The starting design was an 81-residue minibinder that sat against a patch of helices and loops on an aldehyde dehydrogenase family protein from Marinobacterium.

Target sequence: MHTTVTLDIQATAIWEAWNRRGFADRCQLLGPILEQLPAHAEAAATVRLAKQLLQDAAALEPVIALPGPTGESNELYLTGRGVVLVLGNEQSTHSLITCQLLAALACGNAVALHWPEQAEWSSALVDACHQSGVPKGALVLSEATSSKDLLQTPDLRLVISSGTPEHIIALNRTLAAQDGVLIQLVAETDTTNCPQLVSPDFLLRLVTEKTRTINTTAVGGNATLLELGSSAV

Starting binder sequence: MYVEVKLKVMDLLTGEEFEKEMKLKITDEDIKEIRENPRIINSKLFEIARKKFVKEEGIGLLKPLEMEYDFDPEDYKDEDE

The two are predicted to dock like this:
């Protein structure tokens, strides 16, 4: 019997493809979903915030050049963290869950949604994402009856949740008690004003930094350097 | 200490965008945290500003669009400075 998030080994390859699309491409794909959201209170506010989150996520795509040895170009760039679990509970709102889920997808993560208190609404949201072109392996709806089993999902890197301070403390204790890789927690304890969701740093919690080295030595003529968009020397 | 900021924000419930100038009280602990992790300066300043917005305006859900301030945490090294 498997009680894990339904992401599997093929989901890793789908995650990598979803991640490699880039922020701008993902945000362009996700934008139309905002016209397909399941009905909920404050839907207009959900759309406004989600538009800002997608706009901010698209702005994360530019790379930062780093100093490096002569003949090499080193770049700092942002990528998704991998597998992300979005947890809802009885204190969660439709707006908060929608924005958390879309932000995690825009950042290039594979997302599992678990919100049994709102199962039909959650299914409609996931269906809308899939109909807009989000790959089925990049977003899944959990069928688990308990979130505790989901926290032991292999390759889980990030949990996004909301709720009372007591709920978040208990969740953090559960994550800290597990063996293995430390799983990051991004939590919202003020579901009215959503200080984490509106923070300038929110999206940066959903990504990780990577570096890459590109050989910039020309192989002839100047056409190759023009394709890279940089000047020699 | 106090940092003057100019904010442009959106009220997410109404869609209204507006600007406001505020003086934000920054504690010595806040300054030390920012010096140790400079990346948090914008989120720290906005959190202080957001709390004032909620208290003074009663507006619940705000998205920062722009924030301008003249503050360098390196100018406020330990008190021995």
């Amino acid at each position: 019997m498997h009680t894990t998030v339904t992401l599997d080994i093929q989901a890793t390859a789908i995650w990598e493809a979803w991640n490699r699309r880039g922020f701008a491409d993902r945000c362009q794909l996700l934008g139309p979903i905002l016209e397909q959201l399941p009905a909920h209170a404050e839907a207009a506010a959900t759309v406004r915030l989600a538009k800002q989150l997608l706009q901010d996520a698209a702005a994360l795509e530019p790379v930062i050049a780093l100093p490096g040895p002569t003949g090499e170009s080193n770049e700092l760039y942002l990528t998704g963290r991998g597998v992300v679990l979005v947890l809802g509970n009885e204190q969660s709102t439709h707006s908060l869950i929608t924005c958390q889920l879309l932000a995690a997808l825009a950042c290039g993560n594979a997302v599992a949604l678990h919100w049994p208190e709102q199962a039909e609404w959650s299914s409609a949201l996931v269906d809308a994402c899939h109909q807009s072109g989000v790959p089925k392996g990049a977003l899944v709806l959990s069928e688990a009856t308990s979130s505790k089993d989901l926290l032991q999902t292999p390759d889980l890197r990030l949990v996004i949740s909301s709720g009372t301070p007591e709920h978040i403390i208990a969740l953090n204790r559960t994550l800290a008690a597990q063996d293995g890789v430390l799983i990051q927690l991004v939590a919202e304890t003020d579901t009215t004003n959503c200080p984490q969701l509106v923070s300038p740093d929110f999206l940066l919690r959903l990504v990780t930094e990577k570096t890459r080295t590109i050989n910039t030595t020309a192989v002839g003529g100047n056409a190759t350097l023009l394709e890279l968009g940089s000047s020699a020397v | 200490m106090y940092v003057e900021v100019k904010l442009k924000v959106m009220d997410l419930l109404t869609g209204e965008e507006f600007e406001k100038e505020m003086k934000l009280k920054i504690t010595d602990e806040d300054i030390k945290e920012i010096r140790e992790n400079p990346r948090i300066i914008n989120s720290k300043l906005f959190e202080i500003a957001r709390k004032k917005f909620v208290k003074e305006e009663g507006i619940g859900l705000l998205k920062p669009l722009e924030m301008e301030y003249d503050f360098d945490p390196e100018d406020y090294k330990d008190e021995d400075e």

Binder M10 and L12 rested against target R48, which also formed backbone hydrogen bonds with L12 and L13. Along the binder's second helix, S43, F46 and R50 met target D201, P200 and P195, respectively. Binder L61 lay against target N193, while R39 and K63 formed salt bridges with target E209 and D56.

However plausible, the structures and binding effects described here were computed, not measured.

## Mutant 1: G60L

G60L weakened the modelled interaction relative to the starting design. This loop glycine had only grazed target N193, and the mutant could not be placed reliably. The loop may need glycine's small size or backbone freedom.

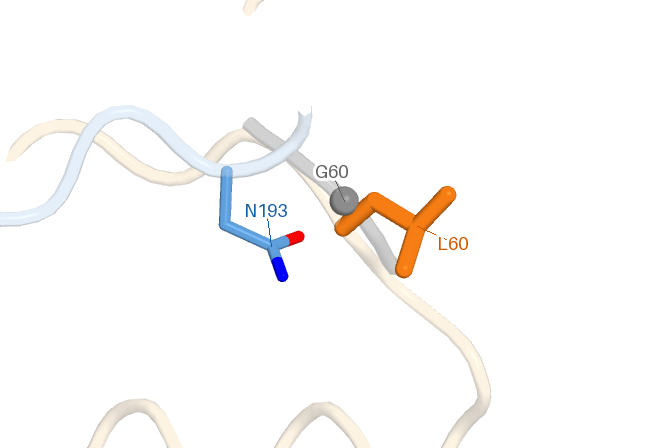
G60L near target N193, with the old residue in gray, the new in orange and the target in blue. Only one of the repeated predictions is pictured each time, with dashes for its possible hydrogen bonds; some don't hold up in repeat predictions, and the text doesn't count them.

## Mutant 2: R50K

R50K was predicted to impair binding severely. The helix arginine had rested on target P195, whereas lysine gave no dependable binding position. Since both are positive, arginine's reach or flat guanidinium group probably mattered beyond its charge.

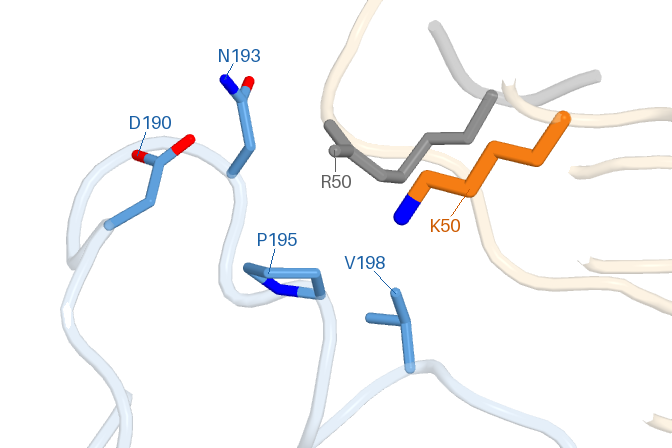
R50K beside target D190, N193, P195 and V198.

## Mutant 3: M10A

With M10A, the modelled interaction became much weaker. Methionine on the first strand had lain against target R48, and without it the binder's placement was uncertain. Alanine was probably too short to cover the arginine side chain.

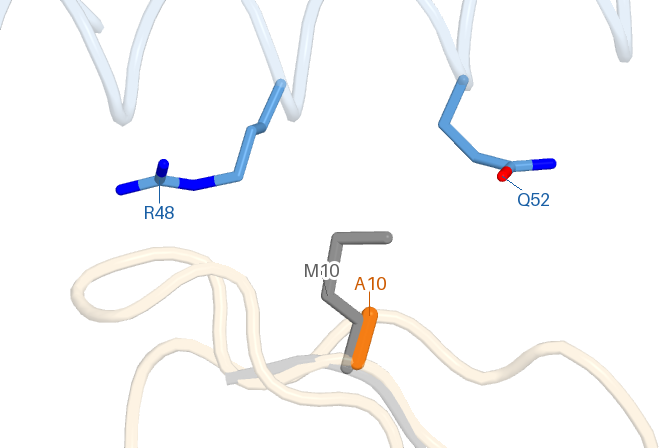
M10A with target R48 and Q52.

## Mutant 4: K44F, F46I, R50K

Together, K44F, F46I and R50K greatly impaired predicted binding. On the second helix, K44 had lacked a steady partner, while F46 and R50 had met target P200 and P195. No reliable complex emerged. R50K had been damaging alone, so the other mutations could not be judged.

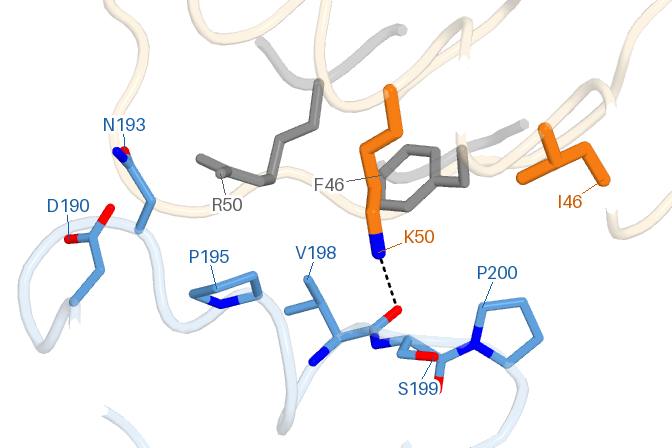
R50K and F46I near target P195, V198, S199 and P200.

## Mutant 5: V54E

V54E made the modelled interaction much stronger. Valine on the second helix had made no lasting target contact, but the longer, polar glutamate hydrogen-bonded to target N193. Binder K63 also gained contact with target L49. Offering an acceptor to the asparagine likely explained the gain, and this mutant became the current lead.

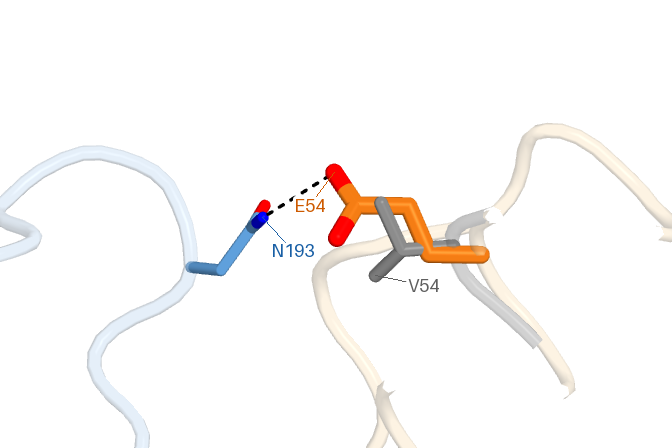
V54E beside target N193.

## Mutant 6: L13I, L65Y

Adding L13I and L65Y to the current lead sharply weakened predicted binding. Loop residue I13 kept the backbone hydrogen bond to target R48, but Y65 on the third strand only brushed target Q52, where leucine had packed. Binder T14, N42 and E54 lost their respective contacts with target R48, P200 and N193, suggesting a wider disturbance.

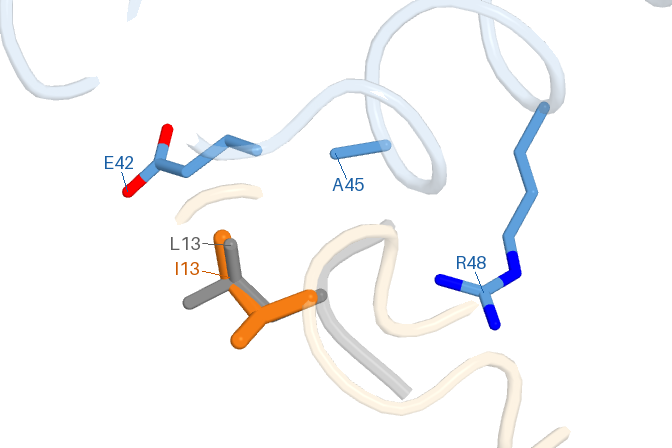
L13I with target E42, A45 and R48.

## Mutant 7: L61E

The modelled interaction was far weaker after L61E. The loop leucine had leaned on target N193, and glutamate left no trustworthy bound arrangement. Although glutamate had suited that same asparagine from binder position 54, position 61 seemed to need nonpolar packing.

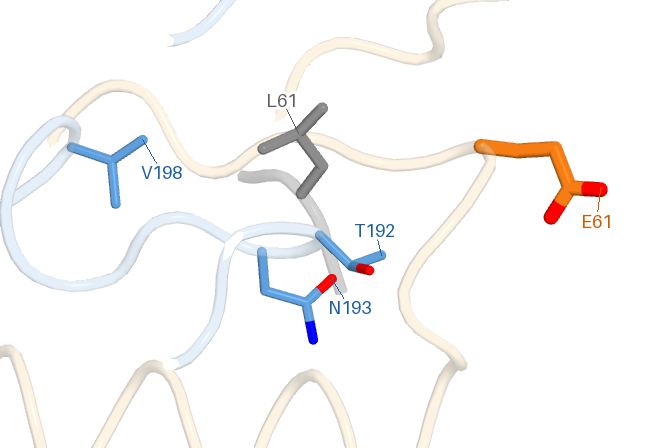
L61E overlaid on the earlier design's pose, near target T192, N193 and V198.

## Mutant 8: P38L, N42E, K52I

P38L, N42E and K52I were jointly predicted to improve binding. Loop position 38 and helix position 52 had no steady target contact before or after, and E42 lay against target P200 as asparagine had. Binder S43 gained hydrogen bonds to target S199 and the D201 backbone, perhaps because the helix seated better. No single mutation could be credited, and all were carried forward.

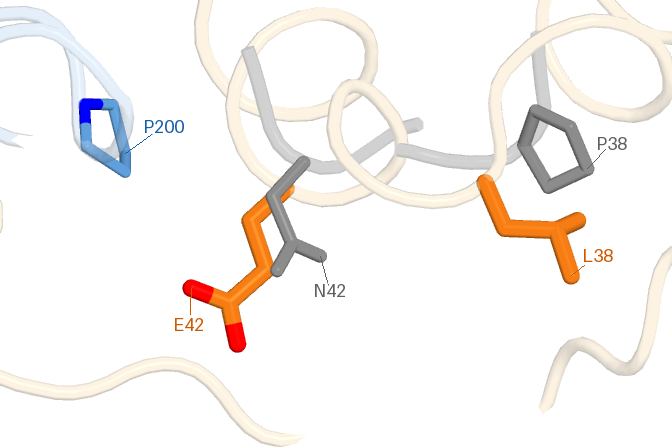
N42E and P38L with target P200.

## Mutant 9: L61F, L62I

The pair L61F and L62I strengthened the modelled interaction. Where L61 had met target N193, phenylalanine spread across target L49, N193, C194 and V198 and added a backbone hydrogen bond to N193. Binder F46 also gained contact with target V198 and S199, while strand position 62 still only skimmed V198.

The aromatic ring probably filled this partly nonpolar patch better, although it was not tested alone. Both mutations entered the current lead.

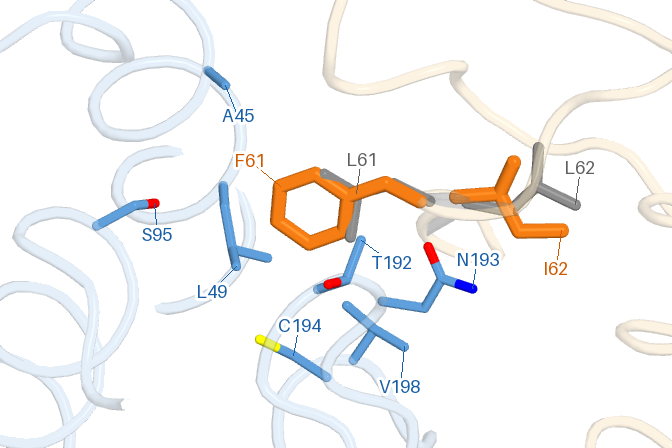
L61F and L62I among target L49, N193, C194 and V198.

## Mutant 10: R50M, E54S, L65T

Predicted binding fell steeply with R50M, E54S and L65T. Methionine did not keep arginine's contact with target P195, serine lost the hydrogen bond to target N193, and threonine scarcely reached target Q52. Binder E42 and S43 lost contacts too. The shorter side chains may have been unable to span the interface.

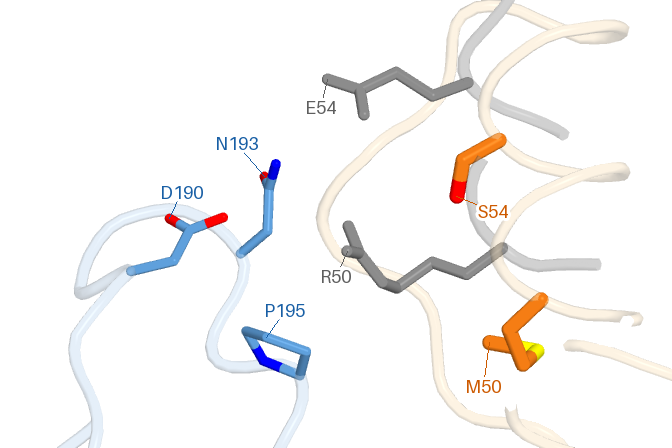
R50M and E54S near target D190, N193 and P195.

## Mutant 11: L12P, F46L

L12P with F46L left the modelled interaction much weaker. L12 had touched target R48 and L49, and F46 had covered target V198 through P200, but the mutant's position was unresolved. Proline may have distorted the loop bonded to R48, while leucine offered less surface than a ring.

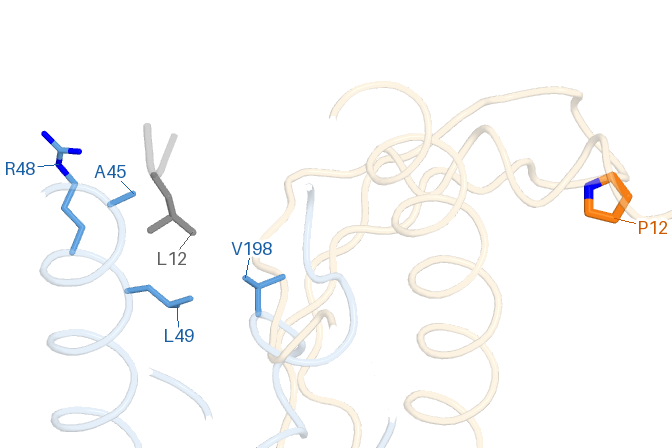
L12P overlaid on the earlier design's pose, with target A45, R48, L49 and V198.

## Mutant 12: L12F, K63G

L12F and K63G were predicted to impair binding greatly. The binder shifted, and F12 reached target A45, N193 and V198 but stopped packing against R48. On the third strand, G63 made a backbone hydrogen bond to target Q52 but lost lysine's packing and its salt bridge to target D56. Binder F46 and F61 also lost contacts, and the gains apparently could not compensate.

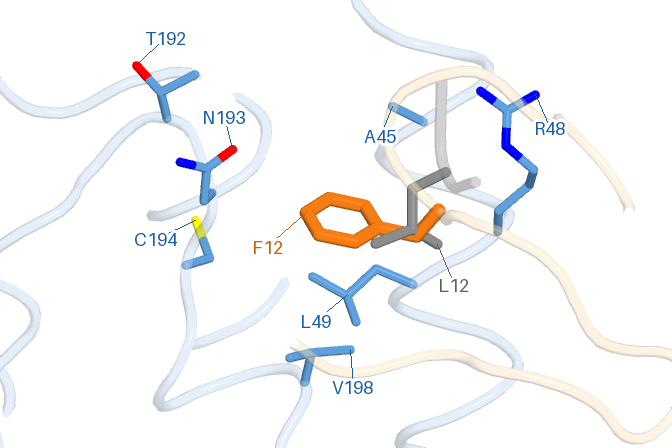
L12F among target A45, R48, L49, N193 and V198.

## Mutant 13: E42M, I62V, L65F

A much weaker modelled interaction followed E42M, I62V and L65F. Packing on target P200 and Q52 dwindled to glancing contact at M42 and F65, respectively, while position 62 stayed marginal. Binder S43 lost its added hydrogen bonds and F46 left target V198, suggesting a less well seated helix.

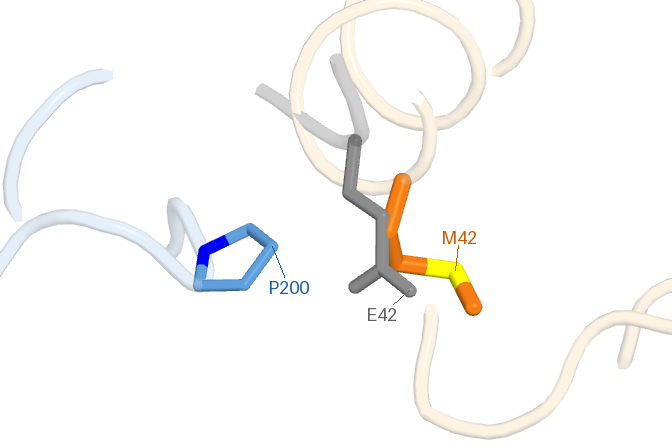
E42M beside target P200.

## Mutant 14: F46V, F61S

Combining F46V and F61S severely impaired predicted binding. V46 kept target P200 but lost V198 and S199, and S61 merely brushed target T192 and N193. Binder L12, S43 and E54 also lost contacts. Removing both rings probably left gaps around target V198.

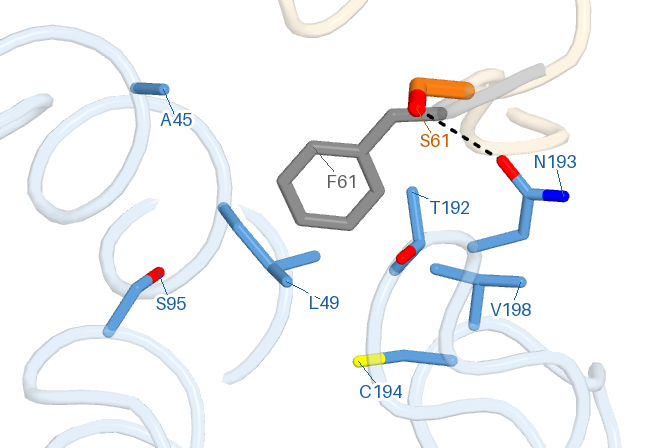
F61S with target L49, T192, N193, C194 and V198.

## Mutant 15: L12D, E42I, R50N

With L12D, E42I and R50N, the modelled interaction became far weaker. The replaced residues had lain against target R48, L49, P200 and P195, and no convincing complex remained. Aspartate might have paired with R48, but plausibly suited nonpolar L49 poorly. Losing R50 could also have been enough.

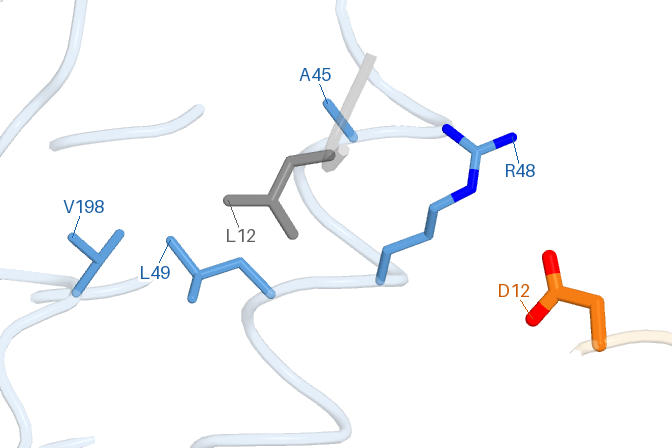
L12D overlaid on the earlier design's pose, near target A45, R48, L49 and V198.

## Mutant 16: F46W, L65S

F46W and L65S together impaired predicted binding. Despite its size, tryptophan retained only target P200, and serine hardly met target Q52. Binder S43 and K63 lost hydrogen bonds along the adjoining target surface. Shape may matter more than bulk at position 46, though the effects were not separated.

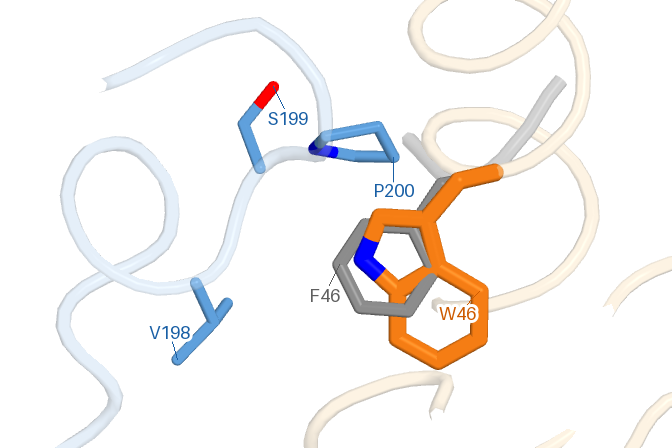
F46W beside target V198, S199 and P200.

## Mutant 17: K63S, L65Q

K63S and L65Q greatly weakened the modelled interaction. K63 had stretched across target L49, Q52 and V198 and paired with D56, while L65 had rested on Q52. The mutant could not be positioned with confidence, plausibly because serine supplied neither lysine's reach nor its charge.

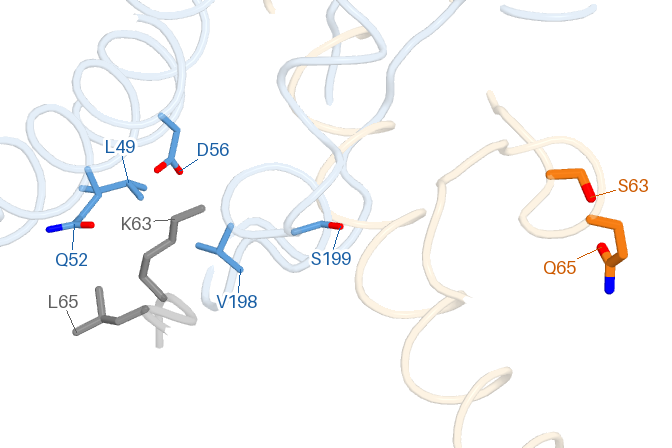
K63S and L65Q overlaid on the earlier design's pose, with target L49, Q52, D56 and V198.

## What the predictions favor

The best design was mutant 9, carrying P38L, N42E, K52I, V54E, L61F and L62I. Its interface was modelled with confidence, and its predicted binding was far stronger than the starting design's.

Final binder sequence: MYVEVKLKVMDLLTGEEFEKEMKLKITDEDIKEIRENLRIIESKLFEIARKIFEKEEGIGFIKPLEMEYDFDPEDYKDEDE

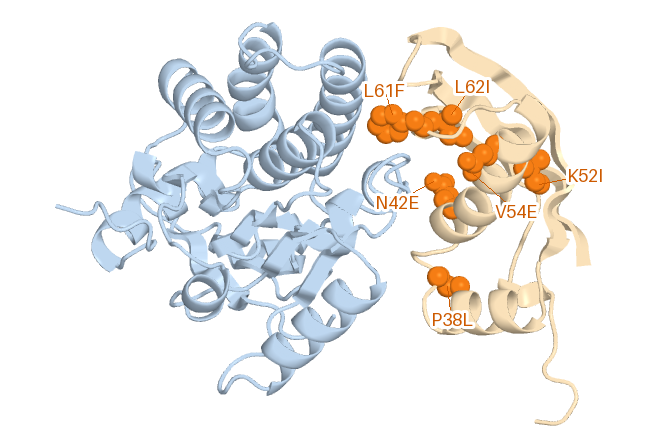
The final complex, with the target pale blue, the binder pale orange and side chains changed from the start as orange spheres.

The predictions favor phenylalanines at binder positions 46 and 61, covering the surface around target V198, with polar partners nearby: E54 for target N193, S43 for S199 and D201, R39 for E209, and a long, positive K63 for D56. They also favor nonpolar M10 and L12 against target R48, the loop's backbone hydrogen bonds to that arginine, and binder R50, E42 and L65 against target P195, P200 and Q52, respectively.

Single mutations argue against alanine at binder position 10, lysine at 50, leucine in place of G60 and a negative charge at 61. With less certainty, because the changes came in combination, the predictions also disfavor shortening E54, F61 or K63 and replacing L12, F46 or L65, even with larger aromatic residues.